Designing a minibinder against a clostridial DUF4242 protein

The most distinctive residue of our site was a tryptophan, lying on a strand among other aromatic residues, several cysteines and scattered charges. It belonged to a DUF4242 domain-containing protein from Clostridia, and the binder facing it had 63 residues. Nothing here was measured: the structures were computed, and each outcome was a model's judgment of a predicted interface.

The target sequence, possibly one domain of the protein, was: MKVVIQFCIDADIIDCPEHVIDRLTYYQNEFIDWLFDKKNDHPYWVIENGKKILCCYRSEAFVEWLNRFVLKDSPQKAAVVEKEITTWDENLPLIFF

The starting binder was: MRYEIIIRDASEEALELIRKYLPKLLARLKESGTLPVAGAIFDEDTDEAYRVNLAIRKIEEQQ

The predicted pose of the binder on its target:
Amino acid sequence: MKVVIQFCIDADIIDCPEHVIDRLTYYQNEFIDWLFDKKNDHPYWVIENGKKILCCYRSEAFVEWLNRFVLKDSPQKAAVVEKEITTWDENLPLIFF
Amino acid sequence: MRYEIIIRDASEEALELIRKYLPKLLARLKESGTLPVAGAIFDEDTDEAYRVNLAIRKIEEQQ
């Protein structure tokens, strides 16, 4: 099932299981907590002078987090379907990141 | 070659941190071609996180 992930000036579309969409805000908050926790190493950190100073991401990070932590044992996985779009089907579920 | 930098709803603290780290952000953009648009920026002194609504895009004008 498709969901629009809206960013500052554009959006991505992801495909994910319906039970993820039913709790989308909950998973968003859990993902953000994981993503911005400096104890976690992932490729989305920007490092200056040995310090994690900035974290930059798009929907690929959320999809990877979902597949690793929420959908680990699921036969259905999440995937990015469209990137950097400015128009989309208004009937799709939408979340602001 | 053009770059678009868009900052929305930034606090004064977030804006100062963006100004401080902008050269590093631009270097990362050169490596990746597109910088992710959502994120957090950290104050080195307080270790506080500021959510940022930032987009930096490289515009290819070769037609």
């Amino acid at each position: 099932m498709k969901v629009v992930i809206q960013f500052c000036i554009d959006a991505d579309i992801i495909d994910c299981p319906e039970h993820v969409i039913d709790r989308l805000t909950y998973y968003q908050n859990e993902f953000i907590d994981w993503l911005f926790d400096k104890k976690n190493d992932h490729p989305y950190w920007v490092i200056e002078n040995g310090k994690k100073i900035l974290c930059c991401y798009r929907s690929e990070a959320f999809v990877e987090w979902l597949n690793r932590f929420v959908l680990k044992d699921s036969p259905q996985k999440a995937a990015v379907v469209e990137k950097e779009i400015t128009t989309w089907d208004e009937n799709l579920p939408l979340i602001f990141f | 070659m053009r770059y678009e930098i868009i900052i929305r709803d930034a606090s004064e603290e977030a804006l100062e941190l963006i100004r401080k780290y902008l050269p590093k952000l631009l270097a990362r953009l050169k490596e990746s071609g597109t910088l992710p648009v959502a994120g957090a920026i950290f104050d080195e002194d307080t270790d506080e996180a500021y959510r940022v609504n930032l987009a930096i895009r490289k515009i290819e004008e070769q037609q």

At the outset, the binder's third strand paired through its backbone with target I53 and C55. Its first helix lay against target V46, E48, I53 and L54, while its other strands reached from F7, C8 and I9 to F36, K38 and W45. Every swap was made in the binder, and each trial was compared with the best design so far, which I'll call the template.

We began with R28Y/Q63N, and predicted binding was essentially unchanged. On the helix, binder R28 had rested on target V46 and hydrogen-bonded to the backbone of W45. The tyrosine only grazed V46, so that bond seemed dispensable. Binder position 63, at the chain's end, had no lasting contact in either form.

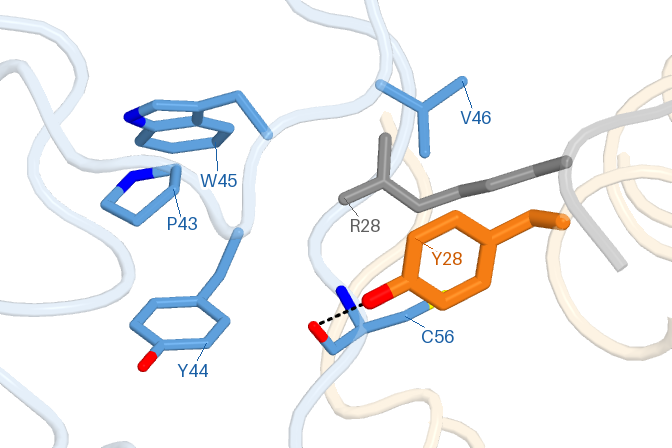
R28Y near target W45 and V46, with the old side chain gray, the new one orange and target residues blue. Each close-up shows one of several predicted models, with close polar atoms joined by dashes; the text follows the consensus of the predictions, so the two can differ.

R8Y/R28L/I41F also left predicted binding where it was. The new Y8 still met target C8, L28 kept the contact with target V46 without the hydrogen bond, and F41 lay on target L54 as the isoleucine had. The side chains differed, but their partners were the same.

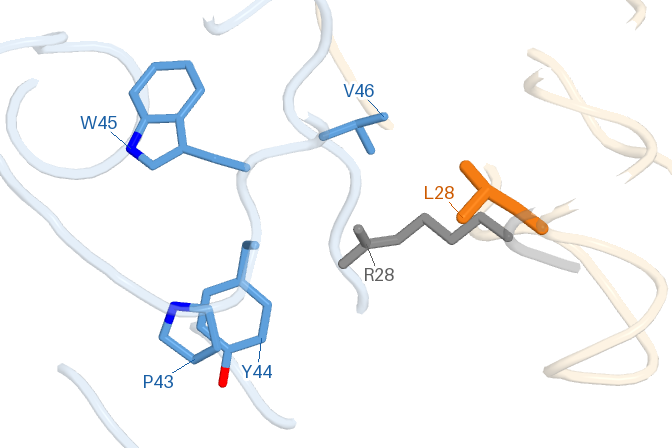
R28L beside target P43, Y44, W45 and V46.

With R8P/P36A/I41Y, the model again saw no real difference. Binder P8 and A36 retained target C8 and R58, respectively, while Y41 left target L54 and brushed I53. Binder L17 and Y21 picked up L54, but the salt bridge from binder K24 to target E48 and the backbone bond from binder A40 to target C55 disappeared. Gains and losses may have cancelled.

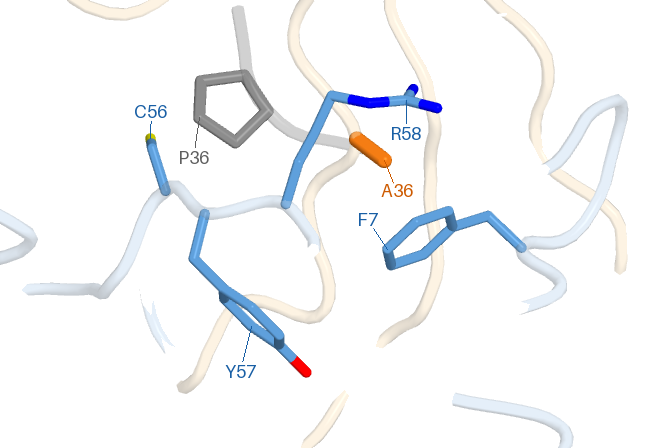
P36A with target F7, C56, Y57 and R58.

L35M/V37L, on the second strand, made the design neither more nor less likely to bind, by the model. The methionine loosened position 35's contact with target C56, and L37 moved onto that cysteine, leaving target F7. One greasy side chain had apparently stood in for another. The starting design remained the template.

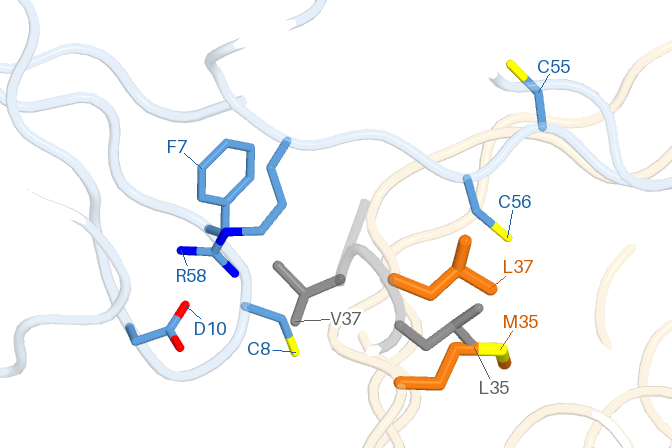
L35M and V37L near target F7, C56 and R58.

Next came K24R/P36K, which improved predicted binding and became the template. Binder P36 had leaned on target R58, whereas the lysine reached I9 and D10 and formed salt bridges with D10 and E84. A long, positive side chain plausibly suited this acidic patch. On the helix, R24 kept the salt bridge to target E48 but gave up the lysine's contacts with V46 and I47. Binder N53 also gained a hydrogen bond to the backbone of target C8. The trial could not divide the credit between the swaps.

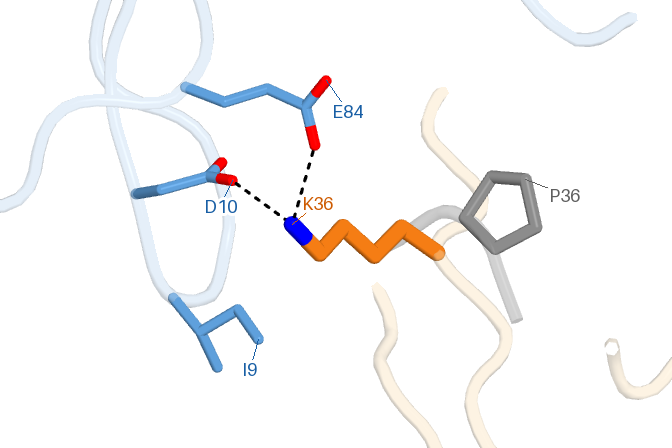
P36K with target I9, D10 and E84, the old binder laid onto the new pose.

I6V/L54I reduced predicted binding and was dropped. Binder V6, on the first strand, still sat against target C8 and I9, and binder position 54 skimmed C8 before and after. The shorter valine may have filled its space less well, but the contacts did not explain the loss.

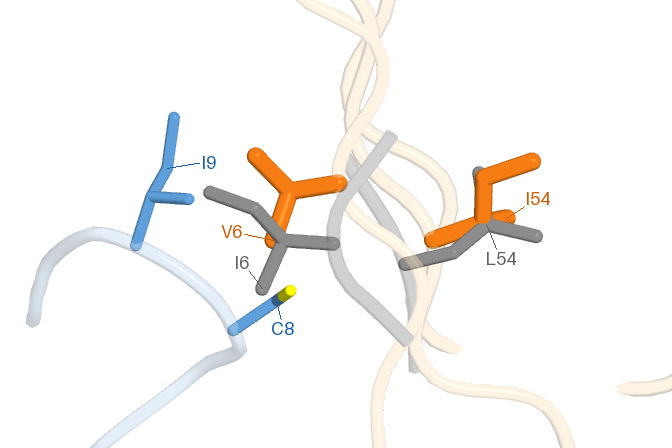
I6V and L54I next to target C8 and I9.

A27R/F42I made the design more likely to bind, by the model, and both swaps were kept. Binder F42 had spread across target K38, W45 and I53. The isoleucine touched only I53, preserving the backbone bond there. Meanwhile, binder R24 settled on target I53, L25 met target L54, and D47 added a backbone hydrogen bond to target K38. Perhaps the smaller, strand-favoring residue let its neighbors seat better. Binder position 27 had no persistent partner either way.

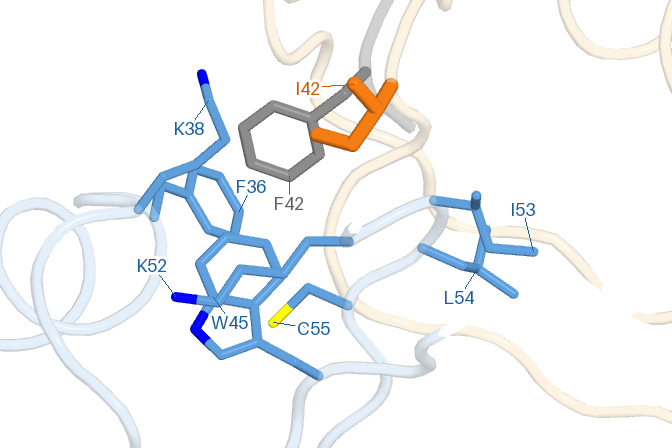
F42I among target F36, K38, W45 and I53.

R24K/I42F sharply reduced predicted binding. The restored phenylalanine touched target F36, K38, W45 and I53, yet the contacts of binder L25 with target L54 and of binder D47's backbone bond with target K38 were lost. Binder K24 lay beside target E48 without a salt bridge. Either reversal could have been responsible, but more contacts at one residue had not made a better interface.

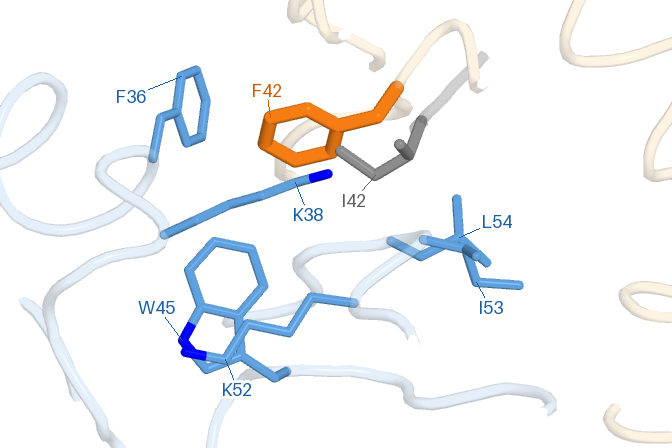
I42F among target F36, K38, W45 and I53.

For K36H/A55E, predicted binding fell steeply, and the model could no longer place the binder with confidence. Binder K36 had paired with target D10 and E84, and binder A55 had rested on target I9. Histidine is shorter and mostly neutral, and glutamate would bring a charge to a hydrophobic contact. Both were plausible culprits, though there was no reliable structure to consult.

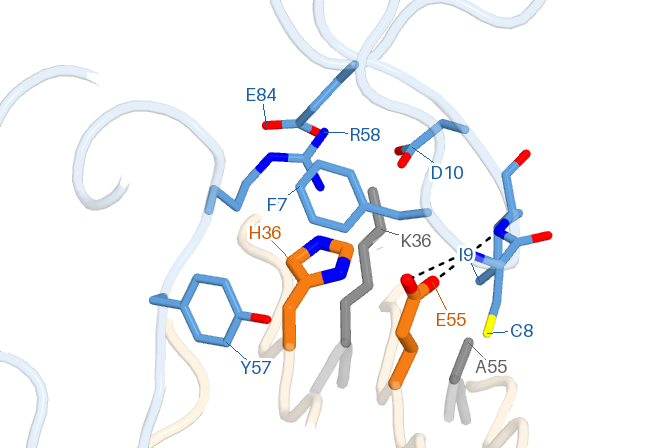
K36H and A55E with target I9, D10 and E84.

The single swap E44S left the design much less likely to bind, by the model. This binder loop residue had only brushed target I53, and the serine brushed target K51 instead. Binder R24 lost I53, while binder I42 gained target K38 and W45. The loop may have helped position its neighbors, but such small shifts did not account for so large a drop.

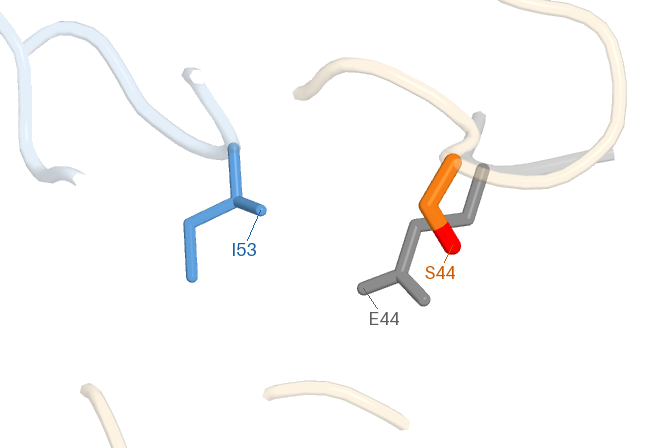
E44S near target I53.

Predicted binding was also reduced by R24F/R28V. Binder F24 covered target V46, E48 and I53 but could not form a salt bridge, although binder R27 now made one with E48. V28 lost the arginine's contacts with target V46 and L54. Since earlier leucine and tyrosine replacements had been tolerated, valine may have been too short, or the cost may have come from position 24.

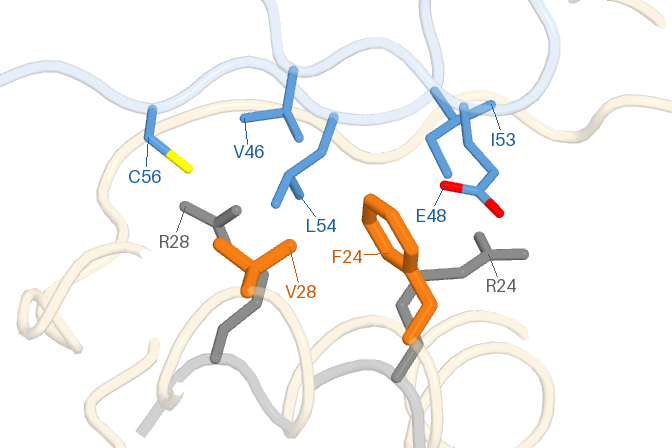
R24F and R28V facing target V46, E48, I53 and L54.

I41L/E44P/A49L lowered predicted binding too, so the template stood. Binder L41 stayed on target L54, P44 made a backbone hydrogen bond with target K51, and L49 reached target F36 and W45, which the alanine had not. Elsewhere, binder R8 lost target F96, R24 lost target I53, and K36 lost target I9. No single swap could be blamed.

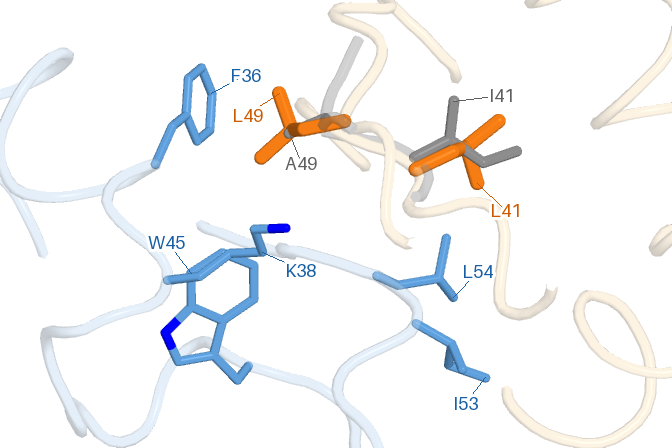
I41L and A49L with target F36, W45, I53 and L54.

R28Y/K30P/L54F improved predicted binding and gave us a new template. Binder R28 had lain on target V46 and L54. The tyrosine lay on V46 and E48 and hydrogen-bonded to E48, which also gained a salt bridge from binder R27. Binder P30 stayed clear of the target, and F54, like the leucine, only skimmed target C8. R28Y had been part of a neutral pair in the first trial, so any benefit from it probably depended on the changed surroundings.

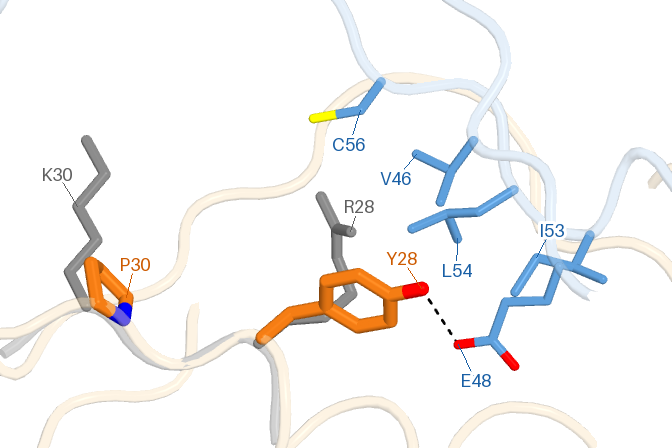
R28Y and K30P, with target V46, E48 and L54.

Then A49L was tried alone. Predicted binding improved, and the swap was carried forward. On the fourth strand, the alanine had made no lasting contact, while leucine reached target F36 and W45, with nothing else changing appreciably. Covering those aromatic rings with a hydrophobic side chain was the likely benefit. In hindsight, the earlier loss probably came from I41L or E44P, although the template had since changed.

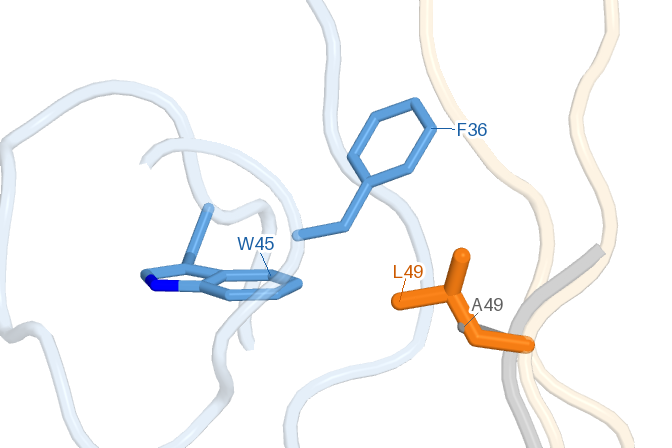
A49L beside target F36 and W45.

After R24M/L25T/D47E, the design was far less likely to bind, by the model. Binder M24 still touched target E48 and I53, but without the salt bridge. The small, polar T25 hardly reached target L54, where the leucine had nestled. Binder E47 kept the backbone bond to target K38 but lost the salt bridge, and binder K36 came away from target I9 and D10. The damage may have been cumulative.

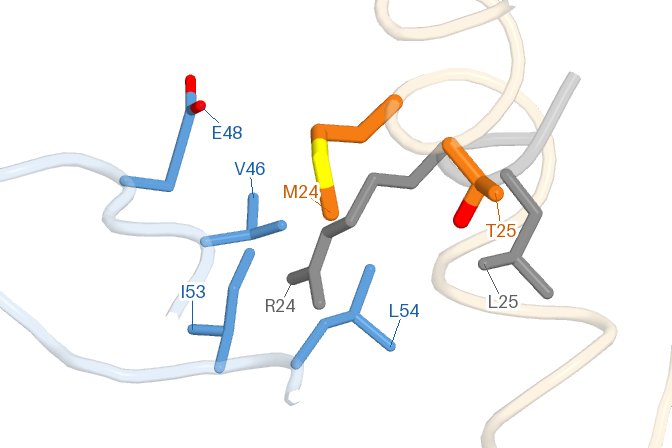
R24M and L25T facing target V46, E48, I53 and L54.

L29M/R51P improved predicted binding and became the template. Binder position 29, in a loop, stayed off the target, and P51 lay against target F36 as the arginine had. Binder R8 traded its contact with target C8 for a hydrogen bond to the backbone of F97. A compact, uncharged ring may have suited F36, but the contacts offered little explanation.

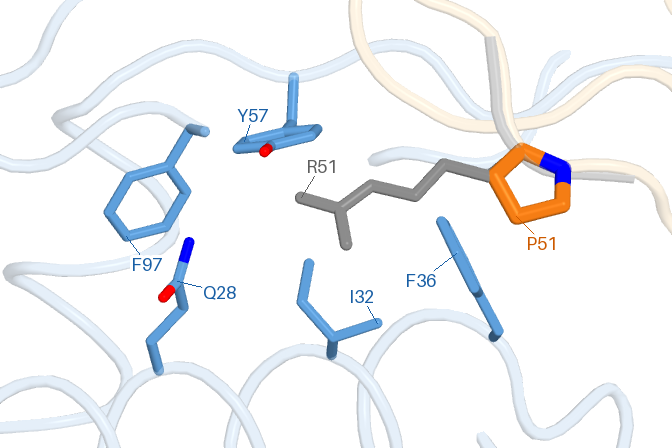
R51P with target I32, F36, Y57 and F97.

I6M/R24P brought a large reduction in predicted binding. Binder M6 kept target I9 but lost C8, and P24 kept target E48 but lost I53. Proline within a helix can distort it, which might explain why binder Y28 lost its hydrogen bond to E48. Farther away, binder K36 lost its salt bridge to target E84, and binder A38 left target F7.

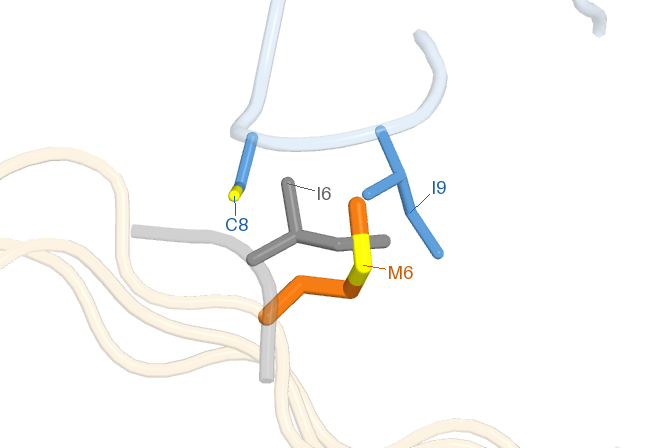
I6M next to target C8 and I9.

With A38V/I41N, predicted binding was greatly reduced, and no dependable arrangement of the chains emerged. Binder A38 had fitted against target F7 and Y57, bonding backbone to backbone with Y57, so valine may have been too bulky. Asparagine at binder position 41 replaced a hydrophobic partner of target L54 with a polar one. Neither explanation was tested separately.

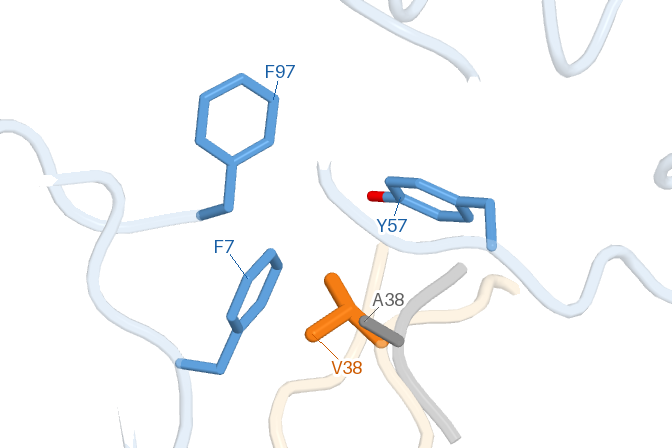
A38V with target F7, Y57 and F97.

A55V left predicted binding unchanged and was not kept. Binder A55 had touched target I9, and the valine added C8. Binder R8 also regained C8, while binder K36 lay less closely against target D10. There seemed to be room for a slightly larger hydrophobic residue, but no reward.

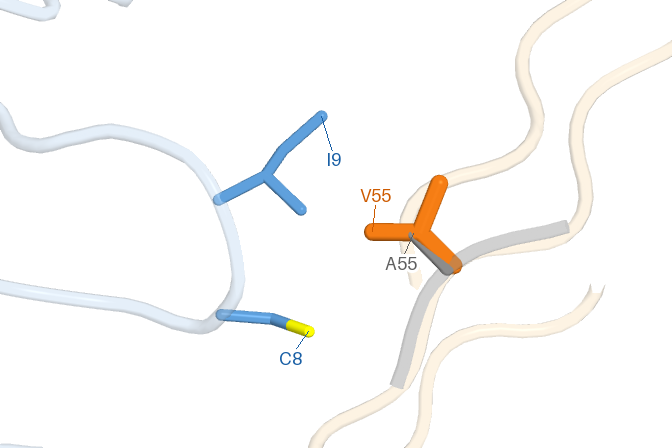
A55V next to target C8 and I9.

The best design was therefore the template made by L29M/R51P. It carried K24R/A27R/R28Y/L29M/K30P/P36K/F42I/A49L/R51P/L54F, its interface was confidently modelled, and its predicted binding was greatly improved over the start.

Its sequence was: MRYEIIIRDASEEALELIRKYLPRLLRYMPESGTLKVAGAIIDEDTDELYPVNFAIRKIEEQQ

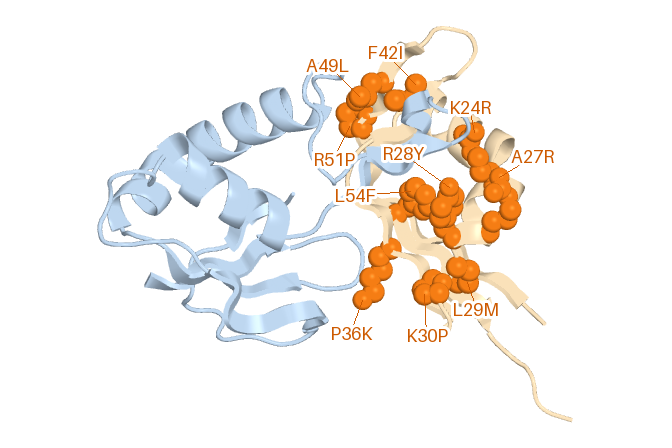
The final complex, with the target pale blue, the binder pale orange and side chains that differ from the start as orange spheres.

So what did this target want? The predictions favored backbone pairing from binder A38, A40 and I42 to target Y57, C55 and I53, with a small side chain at 38 and isoleucine rather than phenylalanine at 42. Around that core they favored hydrophobic cover: binder L49 on target F36 and W45, P51 on F36, L25 and I41 on target L54, and I6 and a small residue at 55 by target C8 and I9. Of these, L49 was the gain shown in isolation.

At the edges, the predictions favored complementary polar groups: binder K36 at target D10 and E84, D47 at target K38, and R24, R27 and Y28 around target E48. Binder R8 and N53 added hydrogen bonds to the target's backbone.

They disfavored serine in place of binder E44. With less certainty, because those swaps came in groups, they also argued against replacing binder R24 or I6, removing the charge at 36, crowding position 38, and putting small polar or charged residues at 25, 41 or 55, where the target offered hydrophobic surface.